User: How can a minibinder grip a site on bacterial thymidine kinase that mixes charged side chains, greasy patches and strands whose backbones need hydrogen-bond partners?

Target: MFSGKSEELIRRVRRAQIARQRVQVFKPALDDRYSRHLVASHDGSRLDAIPLHRSAEILEQLGEGVTVVAVDEAQFLDDRLPEIVQELADRGVRMVAAGLDMDFRGEPFGPMPRLLALAESVDKLQAICMVCGAPASRTQRLVNGEPAHYSDPIILVGAREVYEARCREHHVVPGKPQSTQPTQPTQSNDKRG

Starting binder: RTLYEEGMEEFNQLQVLAQQLKDKFGSDDAIEFVEGMKDDLNDPEGLKYMKALKEEFEELLANGSPSDFEAFMRDLLQMKGIDIIVIQ

Co-folded model of the target and the binder:
Amino acid sequence: MFSGKSEELIRRVRRAQIARQRVQVFKPALDDRYSRHLVASHDGSRLDAIPLHRSAEILEQLGEGVTVVAVDEAQFLDDRLPEIVQELADRGVRMVAAGLDMDFRGEPFGPMPRLLALAESVDKLQAICMVCGAPASRTQRLVNGEPAHYSDPIILVGAREVYEARCREHHVVPGKPQSTQPTQPTQSNDKRG
Amino acid sequence: RTLYEEGMEEFNQLQVLAQQLKDKFGSDDAIEFVEGMKDDLNDPEGLKYMKALKEEFEELLANGSPSDFEAFMRDLLQMKGIDIIVIQ
Repeated sequence: MFSGKSEELIRRVRRAQIARQRVQVFKPALDDRYSRHLVASHDGSRLDAIPLHRSAEILEQLGEGVTVVAVDEAQFLDDRLPEIVQELADRGVRMVAAGLDMDFRGEPFGPMPRLLALAESVDKLQAICMVCGAPASRTQRLVNGEPAHYSDPIILVGAREVYEARCREHHVVPGKPQSTQPTQPTQSNDKRG
Repeated sequence: RTLYEEGMEEFNQLQVLAQQLKDKFGSDDAIEFVEGMKDDLNDPEGLKYMKALKEEFEELLANGSPSDFEAFMRDLLQMKGIDIIVIQ
């Protein structure tokens, strides 16, 4: 989540500032092992950001004269985010949101599918599969070197997990249901939310 | 050296870079944006933004793809709406 994505968001904000726009940046308040008021990239670039516990706080904290709103880690925000983003966009505020489209299971991540449907522009920044070097489209979660199970929590707290980029062929999620023929009919693998 | 003279020097350099971007990417958008900066020639904030824009143009010329140029010009032209950046 922290690799490459913040760098692109920072560049977008910088460009808006060159065009003399007043920009406000938000991020979810999930984990503060790093700075809770900064958006940072791998290269050390930084932006001041307002931490959010709820998407509605964007409207509550919107500054006067702000014409551009950026949201980092949007996948972690609640289901009200798409309607809030659309309302601000309808008011003429430029909205920029960055995040993952899928969780570690390869399932839609939070509000991202609706955001993607509403967007005028989608830029997909692809990493390289760590196994074969092809363009990556999935996030592989590893716990103690092993693929995380489909039923594991979407958000882990206090666990030692590692994430890496994978292509479709090398993405492994034990227990993930098959699209047309489930392999364990007596047990349901429900989405965890 | 006057603020206007510094502004004109940066403006002239931006015009050259905008032409190079047109040559590389086939669009007048950078040239048109730079022409609008004429109003900033005697403005200290305008000079700062010209220098910042010059840095961005140089990066695009050195390392930018056509899609990088399109995204950059969308940002500069203040296209309203919803942009999503998806990272894998």

Expert: It has to cover nonpolar surface without stranding polar groups away from water. Every structure here, like every gain, loss or unchanged result, is computed rather than measured.

User: Would you expect D43N and V86L to loosen the binder's hold?

Expert: No, the predicted hold is about the same. Loop position 43 makes no lasting contact either way. On the binder's strand, leucine keeps valine's contacts and adds target L116 and V122, without evident benefit. The starting design stays.

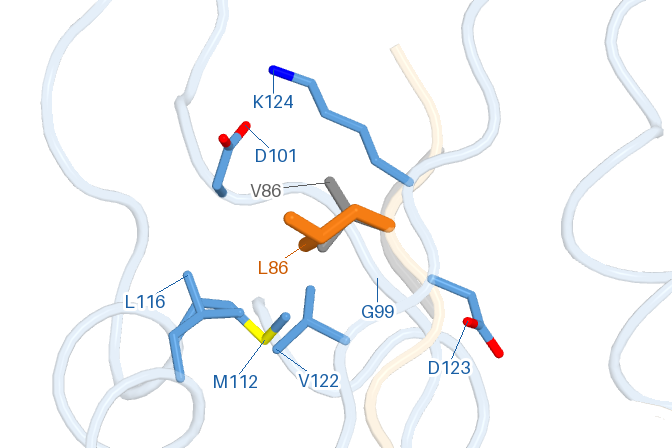
V86L near target D101, L116, V122 and K124, with the old side chain gray, the new orange and target residues blue. These views use one predicted model apiece and draw its polar contacts as dashes; the discussion ignores those that don't recur across predictions.

User: How do E56D and R74M affect the bound state?

Expert: They are predicted to destabilise it. Helical E56 forms a salt bridge with target R15, while binder R74 has no steady partner. Shorter aspartate may reach less well, but the mutant cannot be placed reliably enough to tell.

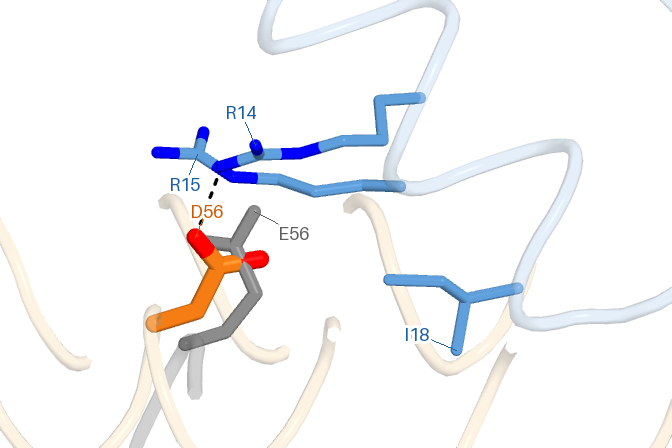
E56D near target R14, R15 and I18.

User: Explain what D43A and I87V do to binding.

Expert: They leave predicted binding essentially unchanged. Position 43 remains unengaged. Valine at strand position 87 still meets target K5 and G99 and adds L100 and L125, so one branched hydrophobe apparently serves like the other.

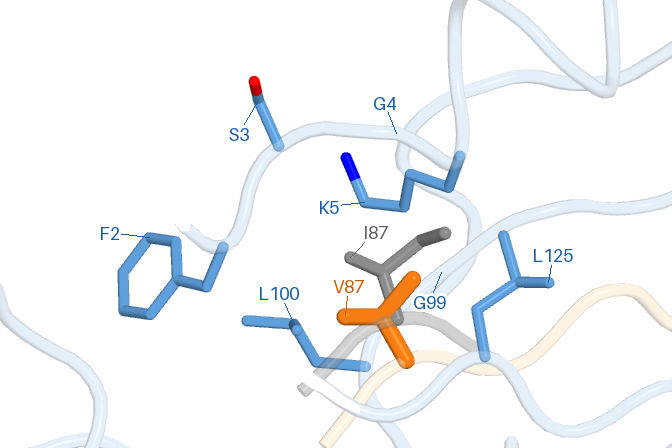
I87V near target K5, G99, L100 and L125.

User: Does the binder bind better with D40Q and I82L?

Expert: No, it is predicted to bind about equally. Helix position 40 trades its salt bridge to target R20 for a hydrogen bond and packing. Strand position 82 stays greasy and keeps its backbone bonds, exchanging target A89 for M95.

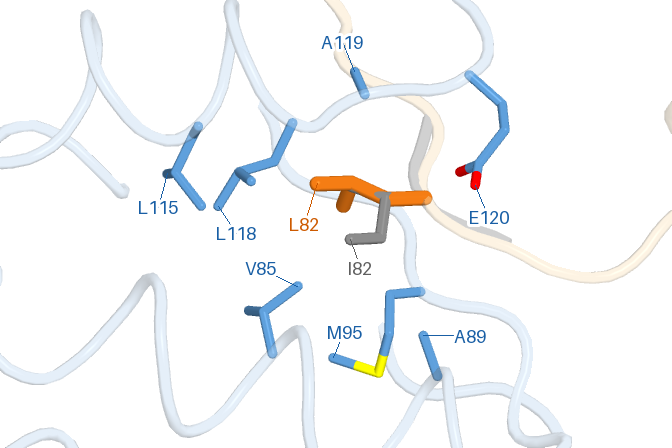
I82L near target V85, A89, M95 and L118.

User: Do I84F and V86M leave affinity intact?

Expert: No, predicted affinity drops. Binder I84 rests against target L115, L116 and A119, and binder V86 against target D101 and K124. Larger side chains may crowd the strand, though the mutant has no dependable structure to confirm this.

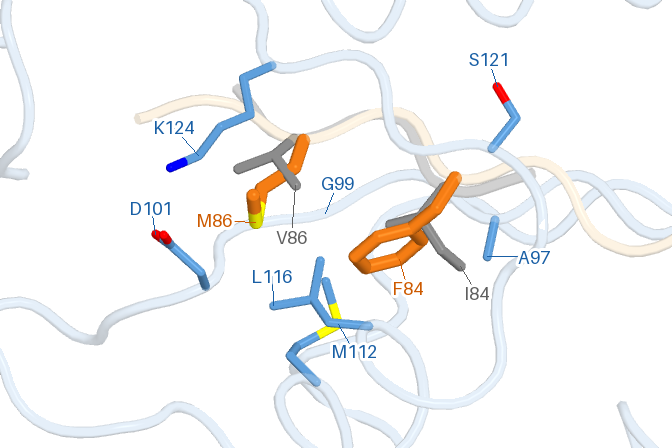
I84F and V86M near target D101, M112, L116 and K124.

User: Imagine changing only F72Y and G81F. How would affinity compare?

Expert: It is predicted to be lower. Helical F72 lies against target R15, and loop residue G81 bonds to target M95's backbone. Replacing flexible glycine could obstruct the lead-in to the strand, but the mutant's placement is uncertain.

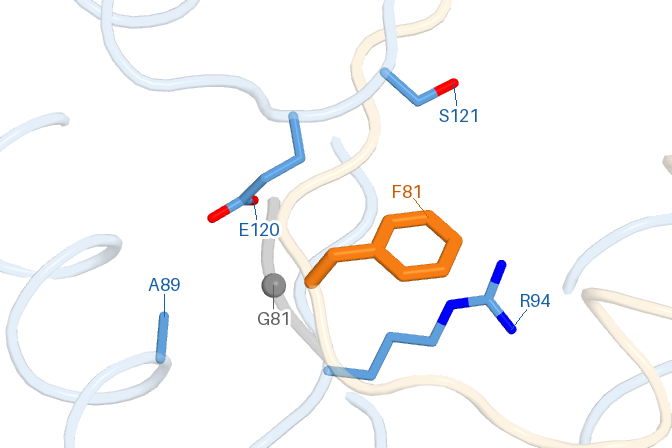
G81F near target A89, R94, E120 and S121.

User: Would you expect Y49R and I87S to loosen the hold?

Expert: No, the predicted hold tightens greatly, making this the best design so far. Serine keeps isoleucine's contacts and adds hydrogen bonds to target S3, K5 and the D101 backbone, suggesting this spot suits a polar group. Helix position 49 still touches target I18 and now reaches Q17 and the like-charged R20. Neither mutation can take sole credit.

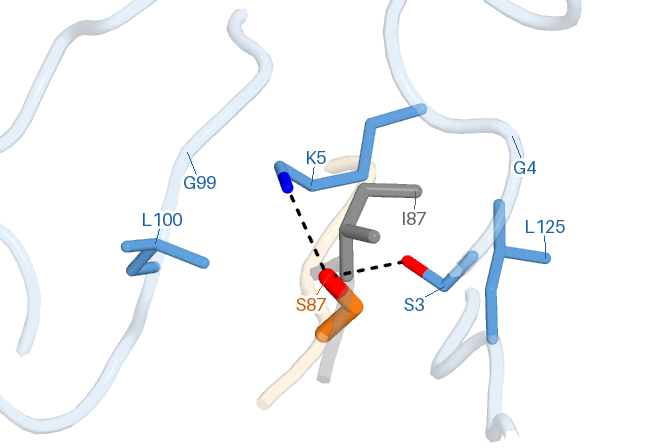
I87S near target S3, K5, G99 and L125.

User: How would you characterise the bound state after adding Q78N and M79V?

Expert: It is predicted to be stabilised, and both loop mutations carry forward. Position 78 moves from target R94 to hydrogen-bond with Q21, while position 79 leaves target Q21 and bonds to R94 through its backbone. Binder D83 also gains a salt bridge with target R12. The shorter side chains may seat the loop better.

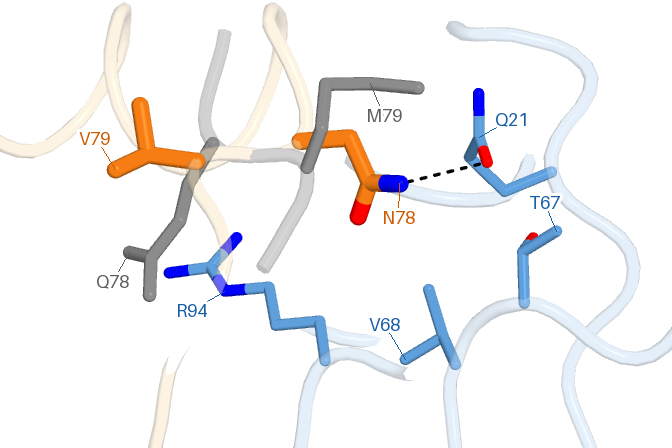
Q78N and M79V near target Q21 and R94.

User: What do D39Y and S87F do to binding?

Expert: They impair predicted binding. Helix position 39 only grazes target R20 either way. Phenylalanine adds packing but forfeits serine's hydrogen bonds to target S3, K5 and D101, plausibly putting too much greasy bulk among polar groups.

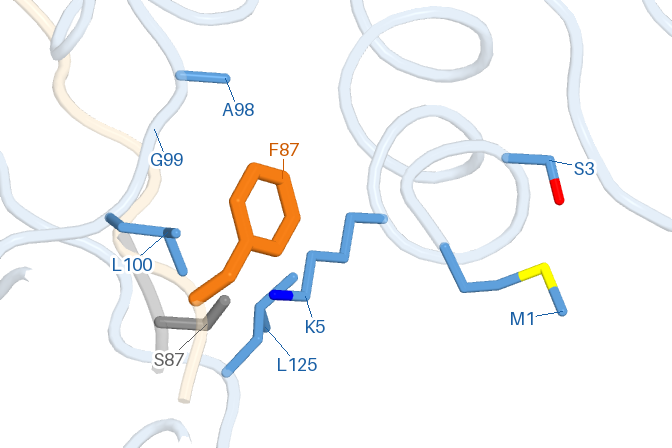
S87F near target S3, K5, A98 and L125.

User: Is binding better with R74S and S87I?

Expert: No, it is predicted to be far worse. Helix position 74 replaces a like-charge approach to target R94 with hydrogen bonds, which looks helpful. Suspicion therefore falls on restoring isoleucine, which loses the bonds to target S3, K5 and D101.

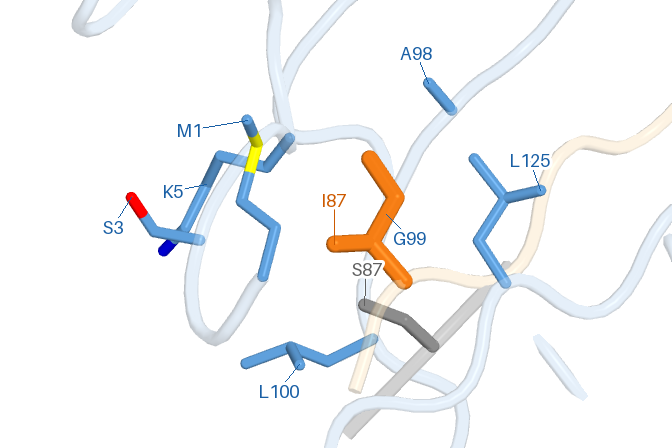
S87I near target S3, K5, G99 and L125.

User: Does affinity stay intact with I84N and V86A?

Expert: Yes, predicted affinity is roughly intact. Of isoleucine's packing partners, asparagine keeps only target L116, and alanine loses all of valine's. Backbone bonds to target S121, D123 and L125 persist, suggesting that strand pairing matters more here than side-chain burial. Neither mutation is kept.

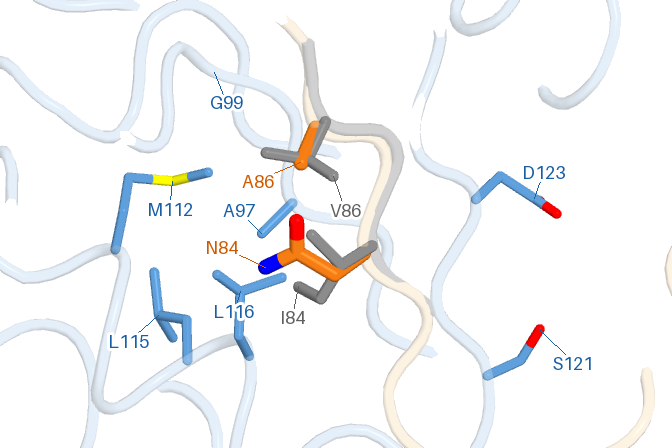
I84N and V86A near target L115, L116, S121 and D123.

User: Imagine the best design so far with G36M and M37L. How does affinity compare?

Expert: Computed affinity is lower. Helix position 36 loses a faint brush with target R20, and position 37 has no steady contact before or after. The contacts do not explain this loss.

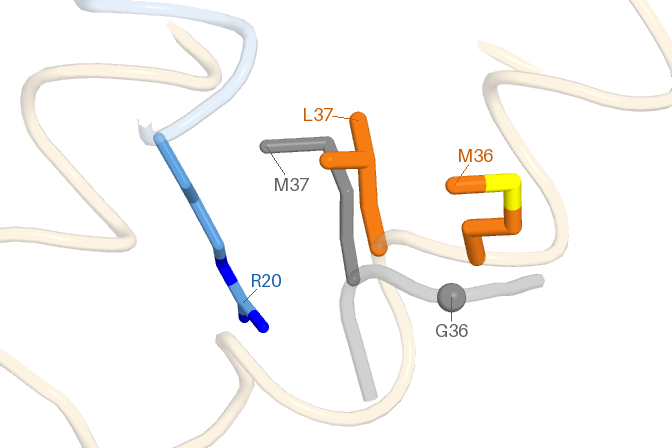
G36M and M37L near target R20.

User: Would L53D and F72Y loosen the hold?

Expert: Yes, the predicted hold loosens sharply. Helical L53 covers target I18, whereas aspartate hardly reaches it, and binder F33 and L76 lose it too. A charge probably disrupts this greasy cluster. Tyrosine keeps phenylalanine's contact with target R15 but may share the blame.

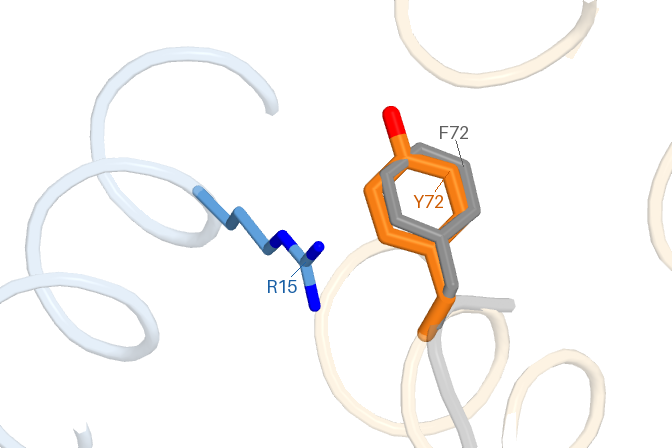
F72Y near target R15.

User: What is the impact of R49D and L76F on the bound state?

Expert: It is predicted to be destabilised. Aspartate turns a like-charge pairing with target R20 into a salt bridge, and helix position 76 touches target R15 as well as I18. However, binder A52 and L53 lose target I18, so disturbed helix packing may outweigh those gains.

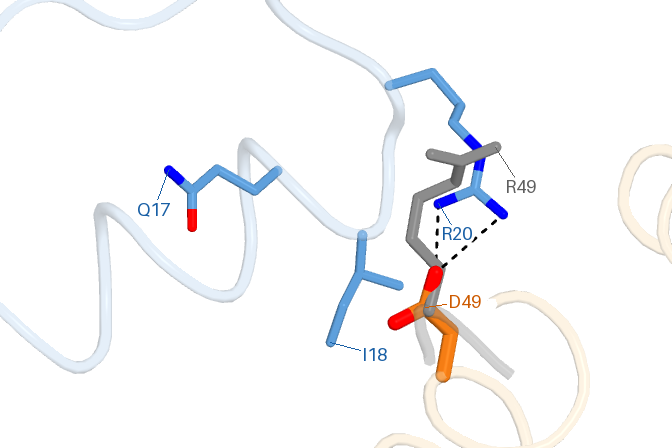
R49D near target Q17, I18 and R20.

User: Explain what R49D does to binding when paired with D39Y.

Expert: The pair impairs predicted binding. Aspartate again bridges to target R20, and position 39, previously almost out of reach, bonds to target I18's backbone. Binder D40 loses its own bridge to that arginine, so the new contacts may simply displace an existing one.

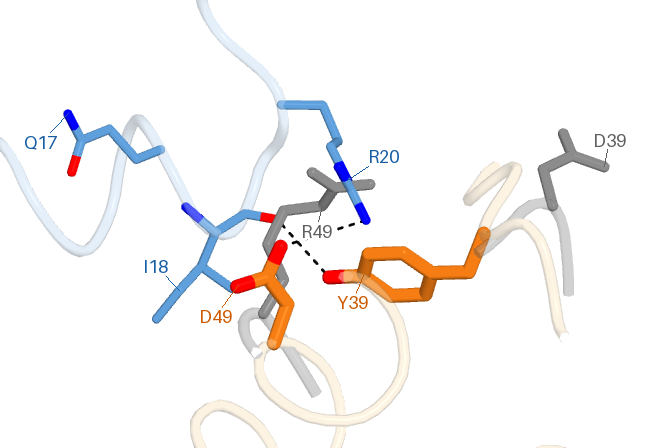
R49D and D39Y near target Q17, I18 and R20.

User: Does the binder bind better with L60M and F72M?

Expert: Yes, it is predicted to bind better, and both helix mutations are kept. M72 lies against target R15 as phenylalanine did, and position 60, formerly unengaged, just brushes it. Flexible methionine may fit around the arginine more easily, though the contacts change little.

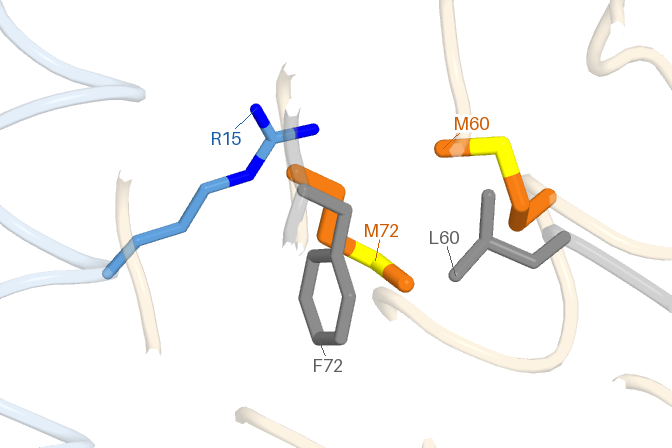
F72M and L60M near target R15.

User: Do L76Y and I84Y leave affinity intact?

Expert: No, modelled affinity drops. Position 76 keeps target R15 and I18. Y84 gives up target A97, reaches V122 and bonds to the M112 backbone, while binder S87 loses its hydrogen bond to target K5. The ring may be nudging the strand out of place.

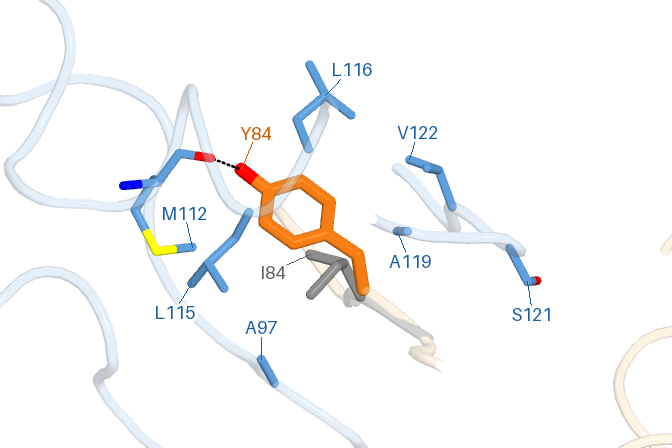
I84Y near target A97, M112, L116 and V122.

User: Imagine I84V and S87N on the best design so far. How would affinity compare?

Expert: Predicted affinity is comparable, and neither mutation is kept. Valine retains isoleucine's contacts except target A97. Asparagine still touches target K5 and L125 but loses serine's hydrogen bonds, so polarity here may matter more than those particular bonds.

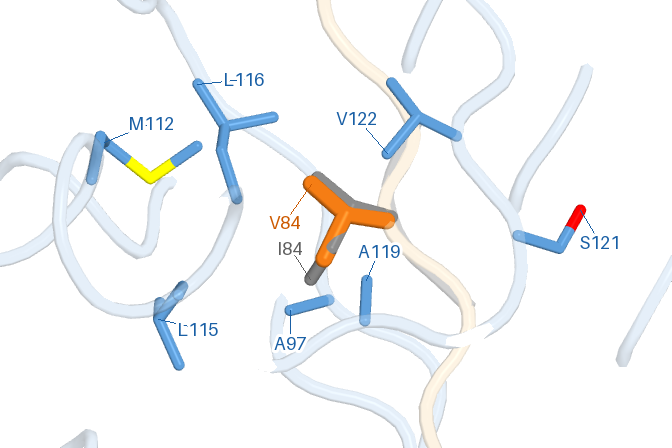
I84V near target A97, L115, L116 and A119.

User: Which design ranks best overall?

Expert: The one carrying Y49R, L60M, F72M, Q78N, M79V and I87S. It is predicted to bind far better than the start, with a confidently modelled interface.

Its sequence: RTLYEEGMEEFNQLQVLAQQLKDKFGSDDAIEFVEGMKDDLNDPEGLKRMKALKEEFEEMLANGSPSDFEAMMRDLLNVKGIDIIVSQ

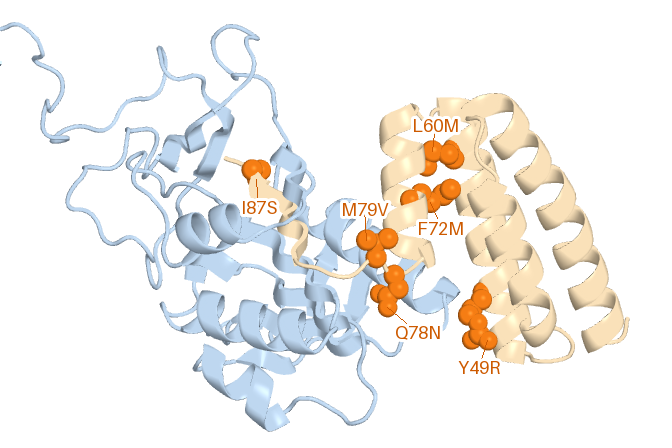
The whole final complex, with the target pale blue, the binder pale orange and side chains that differ from the start as orange spheres.

User: What does this target want from a binder?

Expert: The predictions favor a strand, binder positions 82 to 87, hydrogen-bonded along both edges to the target's backbone. It carries aliphatic side chains at 82 and 85, aspartate at 83 for target R12 and R94, modestly sized residues at 84 and 86, and a small polar one at 87. Binder N78 and V79 tie the preceding loop to target Q21 and R94.

On the helices, they favor nonpolar F33, A52, L53 and L76 around target I18, methionine at 72 against target R15, and acidic D40, E56 and D75 facing the target's arginines.

They disfavor aromatics at binder positions 81 and 84, large hydrophobes at 87, tyrosine at 72, and aspartate at 49, 53 or 56, even where it adds a salt bridge. Because the mutations come in pairs, each single-position preference remains an inference.